# Designing a minibinder against the antitoxin YwqK

The target is YwqK, the antitoxin of the Nocardiopsis YwqJK toxin-antitoxin module.

Target sequence: MNEEGLDYNYDENLTLYKGSPFTGQAVERNSKGNIVELATYKKGIEHGLQKSWHPEGDIKSEGFTNSGIACGVWKSWFPNGQISEETEFDASGNRIYLRQWNISGEITREEYFHERLAPPITPEEQ

Starting binder: MEERFRFRFNLYALDEDGDFLIPPRVQVDLDATPEELEIVAELNKELIKLYYKRKHERRKKRR

Predicted complex (target, then binder):
């Protein structure tokens, strides 16, 4: 479905189709006709697969949302197709892993945030 | 020393215009009371509203 038939309720943060909360997928195109965004909705809230593209058609970002909150593995790419960022979220939307690359494909950052694999934060009095 | 309650703004990926590619979220890094979790939930609602508002405004400009 093209996003041209969708409205937005800023007070409730809901995307509407003909006055009702929208369920389904919508695409947006730029002025050249290229798809630049795909969004999946459930009852007016982004839920499911979300994708975006650079203006010339290369993938820009991809991931999933659960009721508007990022979940699973999200990826982003530079226009040349090189992955730029990978972020993993747990089921509650907490970031647990991050990796970043520069445009040449070298890793520039790598971090684990979720305490499952690291010692608990503990007072010095142990 | 007891652990302290802390907020964390998770600003994940931005495009070349500085807009979010991933929905932002406020997180609690440590154990939180029910009251503190309600504060985080309210902050998350406001961040999500801002995210969608900017996204919809950007979409209108592209049309």
């Amino acid at each position: 479905m093209n996003e041209e038939g969708l409205d937005y309720n800023y007070d409730e943060n809901l995307t509407l189709y003909k006055g009702s909360p929208f369920t389904g997928q919508a695409v947006e195109r730029n002025s050249k006709g290229n798809i630049v965004e795909l969004a999946t909705y459930k009852k007016g809230i982004e839920h499911g697969l979300q994708k975006s593209w650079h203006p010339e058609g290369d993938i820009k970002s991809e991931g999933f949302t659960n009721s508007g909150i990022a979940c699973g593995v999200w990826k982003s790419w530079f226009p040349n197709g090189q992955i730029s960022e990978e972020t993993e979220f747990d089921a509650s939307g907490n970031r647990i892993y991050l990796r970043q690359w520069n445009i040449s494909g070298e890793i520039t950052r790598e971090e684990y945030f979720h305490e499952r694999l690291a010692p608990p934060i503990t007072p010095e009095e142990q | 020393m007891e652990e302290r309650f802390r907020f964390r703004f998770n600003l994940y990926a931005l495009d070349e215009d500085g807009d979010f590619l991933i929905p932002p979220r406020v997180q609690v890094d440590l154990d939180a009371t029910p009251e503190e979790l309600e504060i985080v939930a309210e902050l998350n609602k406001e961040l999500i509203k801002l995210y969608y508002k900017r996204k919809h405004e950007r979409r209108k400009k592209r049309r």

Every structure and binding effect here is a computer prediction, not a measurement.

## Round 1

The starting binder has no reliable pose, and so no contacts to read. Once we change its N to Q at position 10 and K to I at position 53, the predicted interaction is undermined. The pose stays uncertain, offering no explanation.

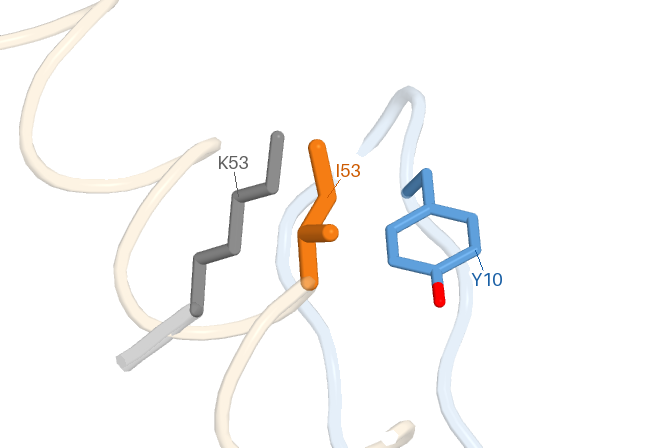
K to I at position 53 near target Y10, with the old side chain gray, the new orange and target residues blue. In every panel, a dashed line is a polar contact in that particular model; some don't hold up in repeat predictions, and the text doesn't count them.

## Round 2

Still unplaced, the binder takes P to Y at position 23, K to P at 55 and H to M at 56. The computed consequence is weakened binding. No pose settles, though proline may well disturb the helix.

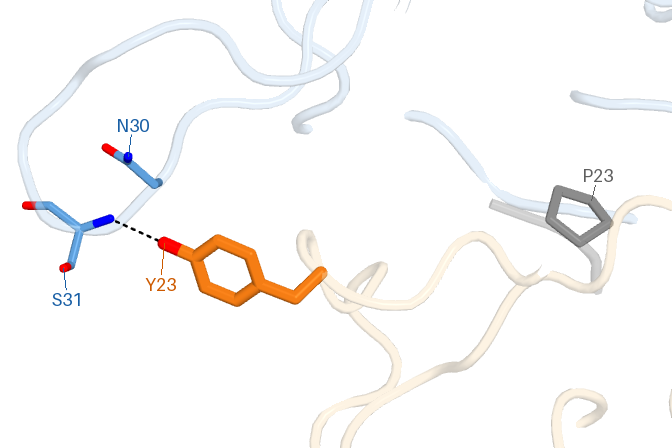
P to Y at position 23 near target N30 and S31, with the old binder laid onto the new pose.

## Round 3

When you put R to G at position 6 and Y to D at 12 into the starting binder's loop, predicted affinity holds. D12 forms salt bridges with target R95 and R109, but the pair brings no net benefit and is dropped.

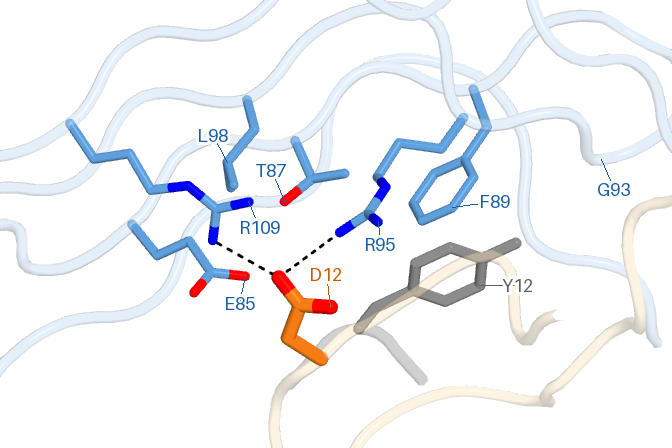
Y to D at position 12, with target residues including R95 and R109.

## Round 4

Next come N to W at position 10 and H to L at 56, again without known contacts. All told, this variant is predicted to bind more weakly. The greasier side chains leave the pose unresolved.

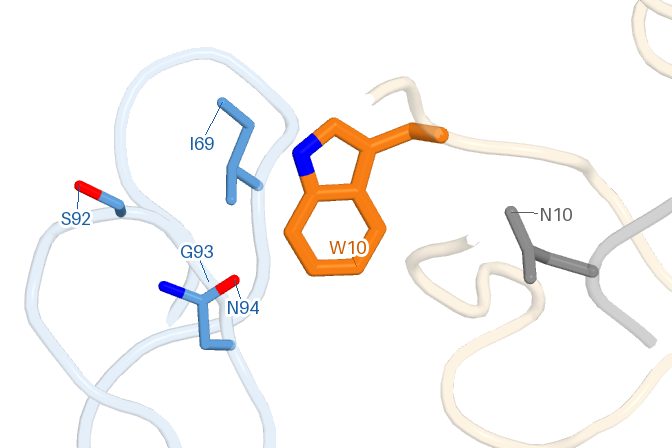
N to W at position 10 near target I69, S92, G93 and N94, with the old binder laid onto the new pose.

## Round 5

Introduced into the unplaced starting binder, I to Y at position 22, L to P at 30 and K to R at 53 are a large predicted improvement. All three carry forward.

Y22, in the loop, lies against target W74, T87, F89 and R95 and hydrogen-bonds to E85 and R95. Tyrosine suits this patch, offering a ring for the aromatics and a hydroxyl for the charged groups. On the helix, R53 meets target Y10, while P30 makes no lasting contact. Y22 looks like the anchor, though it is not tested alone.

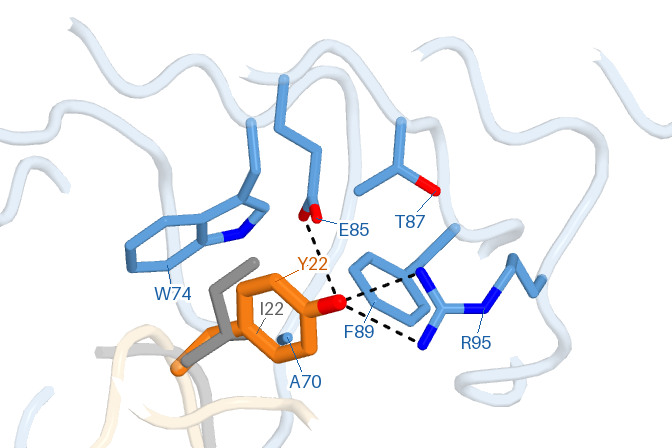
I to Y at position 22, with target A70, W74, E85, T87, F89 and R95.

## Round 6

We change Y to D at position 22, in that aromatic patch, and R to M at 25, which touched target G93 and hydrogen-bonded to the S92 backbone. Once both are made, the modelled interaction is undermined.

D22 pairs with target R95 but brings negative charge beside E85, and M25 touches I69 and G93 without the hydrogen bond. Repulsion and the missing ring are plausible costs.

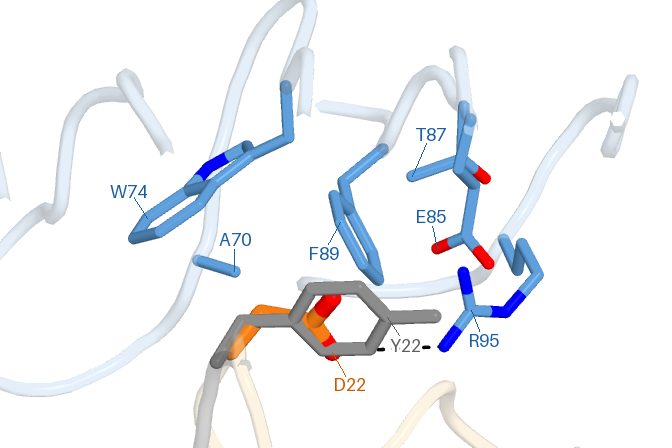
Y to D at position 22, with target residues including W74, E85, F89 and R95.

## Round 7

This round makes E to D at position 3, previously without steady contact, and H to A at 56, which rested on target D7 and Y8. The predicted consequence is strengthened binding, and both stay.

A56 still meets target Y8, and D3 grazes R116. Binder R8 gains a salt bridge to target E111, and binder R53 a hydrogen bond to N13. The small, helix-friendly alanine may let the helix seat better.

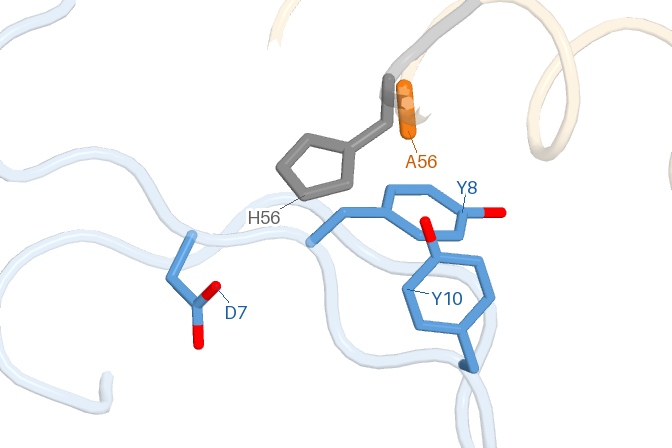
H to A at position 56, with target D7, Y8 and Y10.

## Round 8

Binder L11 only brushes target R95, L98 and R109. When you put in L to F at position 11, predicted affinity holds. The ring just skims R95, apparently finding no pocket, and leucine stays.

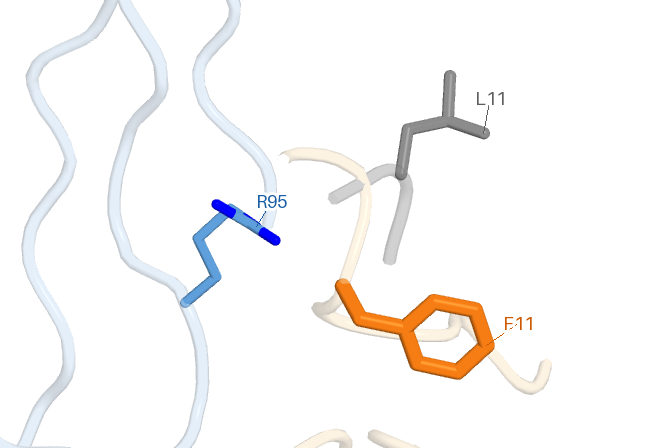
L to F at position 11 near target R95, with the old binder laid onto the new pose.

## Round 9

We try R to Y at position 8, which paired with target E111 but sat near the like-charged R116, and I to L at 48, which rested on target G68 and I69. All told, the variant is predicted to bind no differently and is set aside.

Y8 of the binder loses steady contact, and L48 keeps target I69. Binder Y12 picks up R109, perhaps offsetting the lost salt bridge.

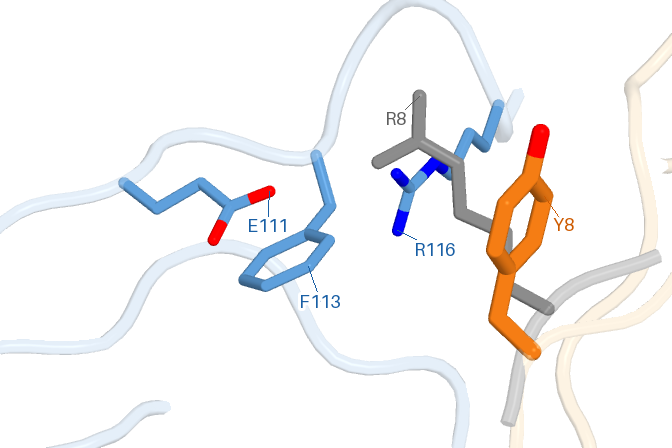
R to Y at position 8, with target E111, F113 and R116.

## Round 10

Near the helix's end, binder R62 lies along target R29, N30 and V36 and pairs with E37. Introduced alone, R to Y at position 62 is a predicted setback.

Tyrosine keeps that packing and adds target E28, but the salt bridge goes and the pose shifts. This acidic patch seems to want positive charge.

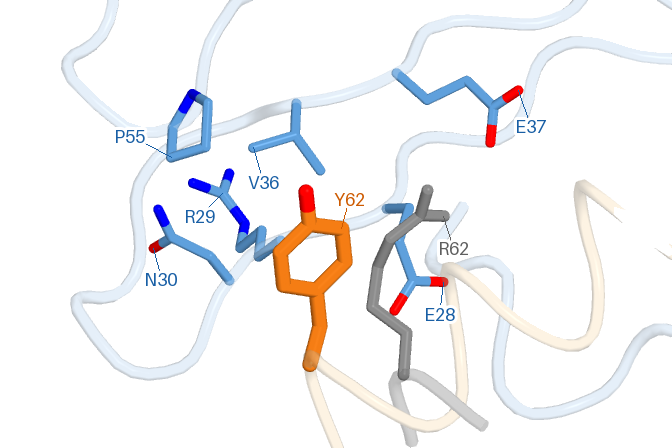
R to Y at position 62, with target residues including E28, R29, N30, V36 and E37.

## Round 11

The changes are N to E at position 10, without steady contact; A to T at 56, on target Y8; and R to K at 59, which touched target E28, paired with E37 and E46, and hydrogen-bonded to Y41. Once they are made, the predicted interaction is severely undermined.

The pose shifts, K59 keeps only target E28, T56 grazes Y10, and binder E10 finds no partner. Lysine probably cannot reproduce arginine's branching network, though the branched threonine may also strain the helix.

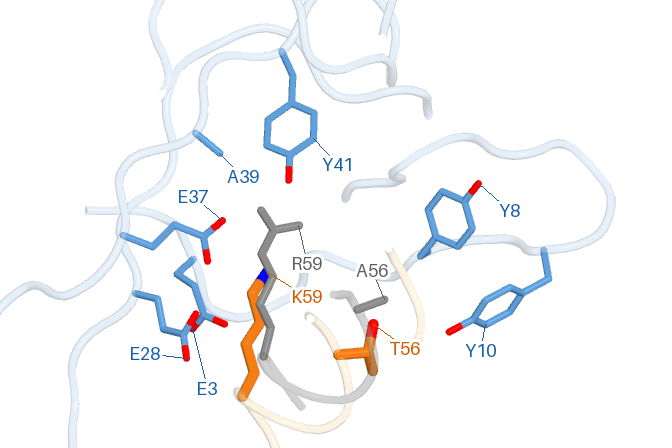
R to K at position 59 and A to T at 56, with target residues including Y8, E28, E37 and Y41.

## Round 12

Binder Y52, on the helix, sits against target E46 and G68 and hydrogen-bonds to the G68 backbone. The computed consequence of Y to F at position 52 is weakened binding.

F52 touches target Y8 and E46, but the hydrogen bond disappears and the pose moves. Only a hydroxyl was removed, so it likely holds the helix in register.

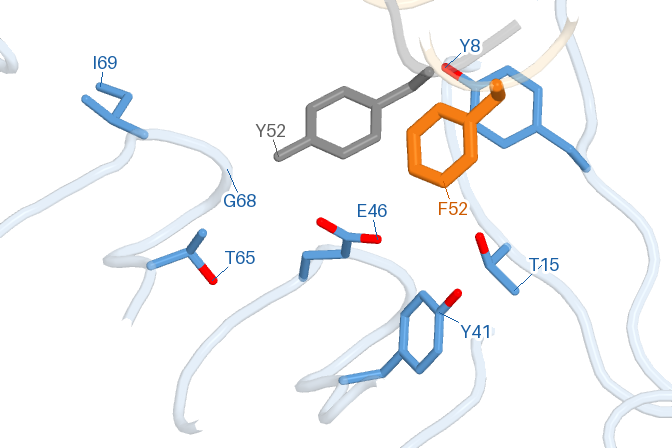
Y to F at position 52, with target residues including Y8, E46 and G68.

## Round 13

Binder R25 rests on target G93, and I48 on G68 and I69. When you put in R to Q at position 25 and I to L at 48, predicted affinity falls sharply.

The pose shifts, with Q25 hydrogen-bonding to the target's S92 backbone and L48 landing on N13. Leucine was tolerated in round 9, which casts suspicion on losing the arginine, without isolating it.

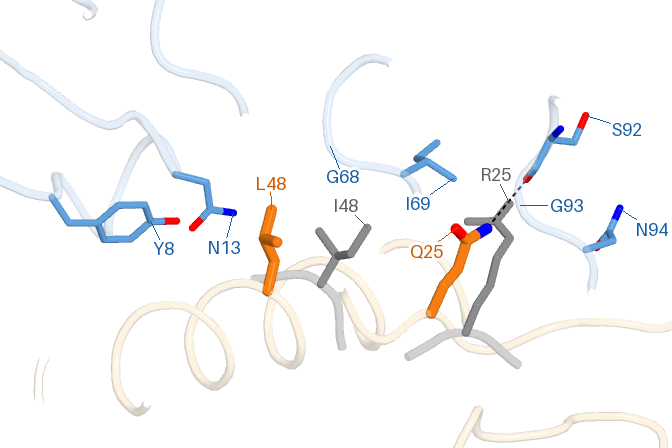
R to Q at position 25 and I to L at 48, with target residues including N13, I69, S92 and G93.

## Round 14

We make Y to Q at position 22, in the target's aromatic patch, and R to F at 63, which touched target E3 and paired with E28. All told, the variant is predicted to bind more weakly.

Q22 reaches target A70, W74 and F89 but loses the hydrogen bonds to E85 and R95. F63 only skims R29. Either loss could be responsible.

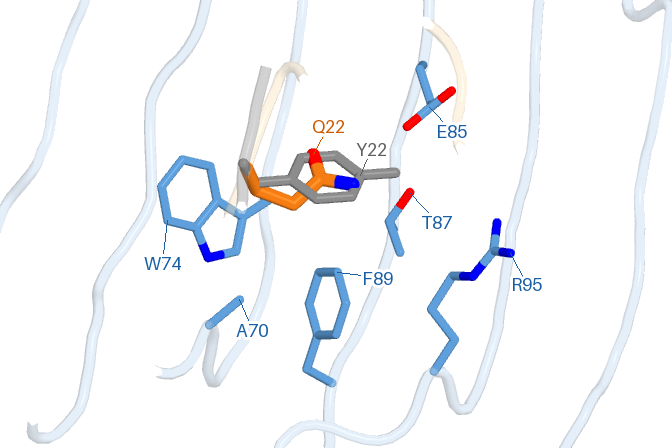
Y to Q at position 22, with target residues including A70, W74, E85, F89 and R95.

## Round 15

Binder Y12 grazes target R95, A13 grazes E85 and Q100, and I48 lies on G68 and I69. Introduced together, Y to F at position 12, A to D at 13 and I to M at 48 are a predicted setback.

D13 pairs with target R95 but approaches E85, echoing the possible repulsion in round 6. F12 loses contact, M48 merely brushes target Y8, and the pose shifts.

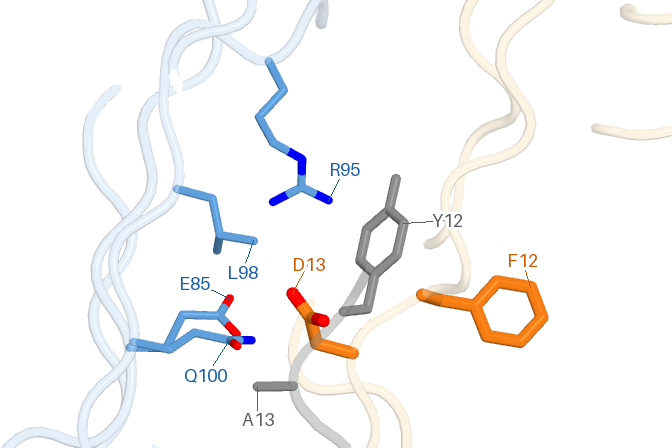
A to D at position 13 and Y to F at 12, with target E85, R95, L98 and Q100.

## Round 16

We combine L to F at position 11, lightly touching target R95, L98 and R109, with R to Y at 62, which paired with target E37. Once both are made, the modelled interaction is undermined.

F11 skims target R95, while Y62 meets E28 and N30 in a shifted pose. The single changes in rounds 8 and 10 point to the lost arginine.

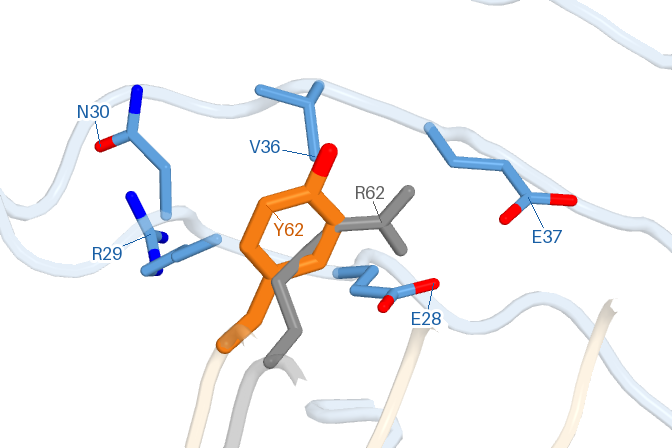
R to Y at position 62, with target E28, R29, N30, V36 and E37.

## Round 17

Binder N10 has no lasting contact. The predicted consequence of N to D at position 10 is strengthened binding, and it joins the best design so far.

D10 forms a salt bridge and a backbone hydrogen bond with target R109, so charge added at nearly constant size likely explains the gain. Glutamate made no such contact in round 11, though that pose had shifted.

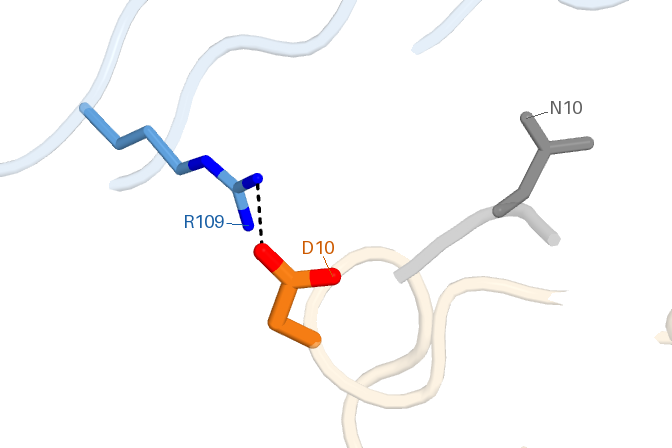
N to D at position 10 near target R109, with the old binder laid onto the new pose.

## Round 18

When you put in E to F at position 2, F to G at 5 and F to L at 7, all sites without steady target contact, predicted affinity holds. The replacements stay clear of the target too, and are not kept.

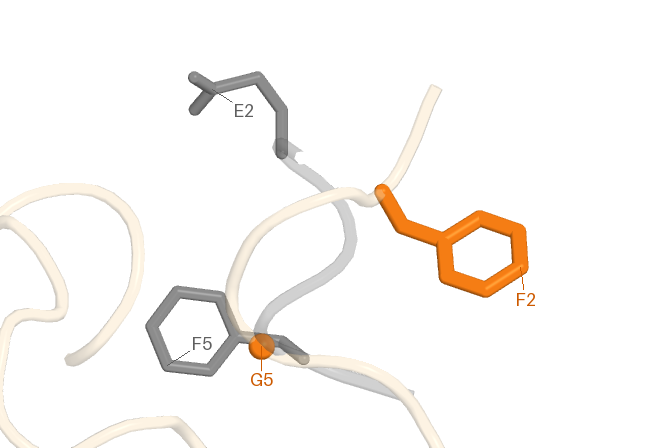
E to F at position 2 and F to G at 5, with the old binder laid onto the new pose and no target residue close enough to draw.

## Round 19

We pair I to E at position 39, a helix site off the interface, with I to L at 48, on target G68 and I69. All told, the variant is predicted to bind more strongly, and both are kept.

E39 makes no steady contact and L48 touches only target G68, so the contacts do not explain the gain.

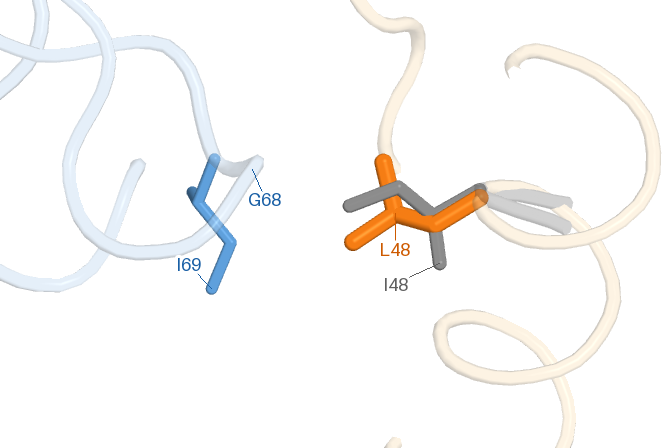
I to L at position 48, with target G68 and I69.

## What this target wants

The best design overall comes from round 19, with a confidently modelled interface and far better predicted binding than the start.

Final binder: MEDRFRFRFDLYALDEDGDFLYPPRVQVDPDATPEELEEVAELNKELLKLYYRRKAERRKKRR

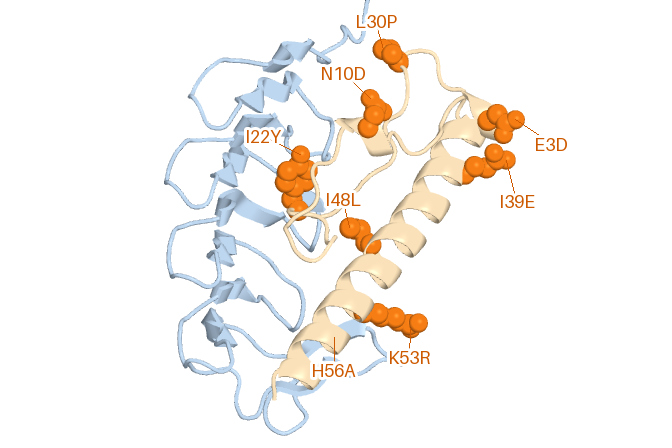
The final complex, target pale blue and binder pale orange, with side chains that differ from the start as orange spheres.

In the binder's loop, the predictions favor tyrosine at 22, packing against target W74 and F89 while hydrogen-bonding to E85 and R95. They also favor aspartate at 10 for target R109 and, less certainly, arginine at 25 beside S92 and G93. Binder D15 and E16 pair with target K60, though neither was varied.

Along the helix, they favor positive charge facing target E28, E37 and E46, supplied by binder K55, R59 and R62. Position 52 wants tyrosine's hydroxyl for the target's G68 backbone. Arginine at 53 and alanine at 56 appear to suit the surface around target Y8 and Y10, while 48 accommodates isoleucine or leucine, depending on context.

The predictions argue against removing the hydroxyl at 52 or trading the charge at 62 for a ring. From combined changes, they also caution against lysine at 59, losing the ring at 22, and placing an acid beside target E85, even when it can reach R95.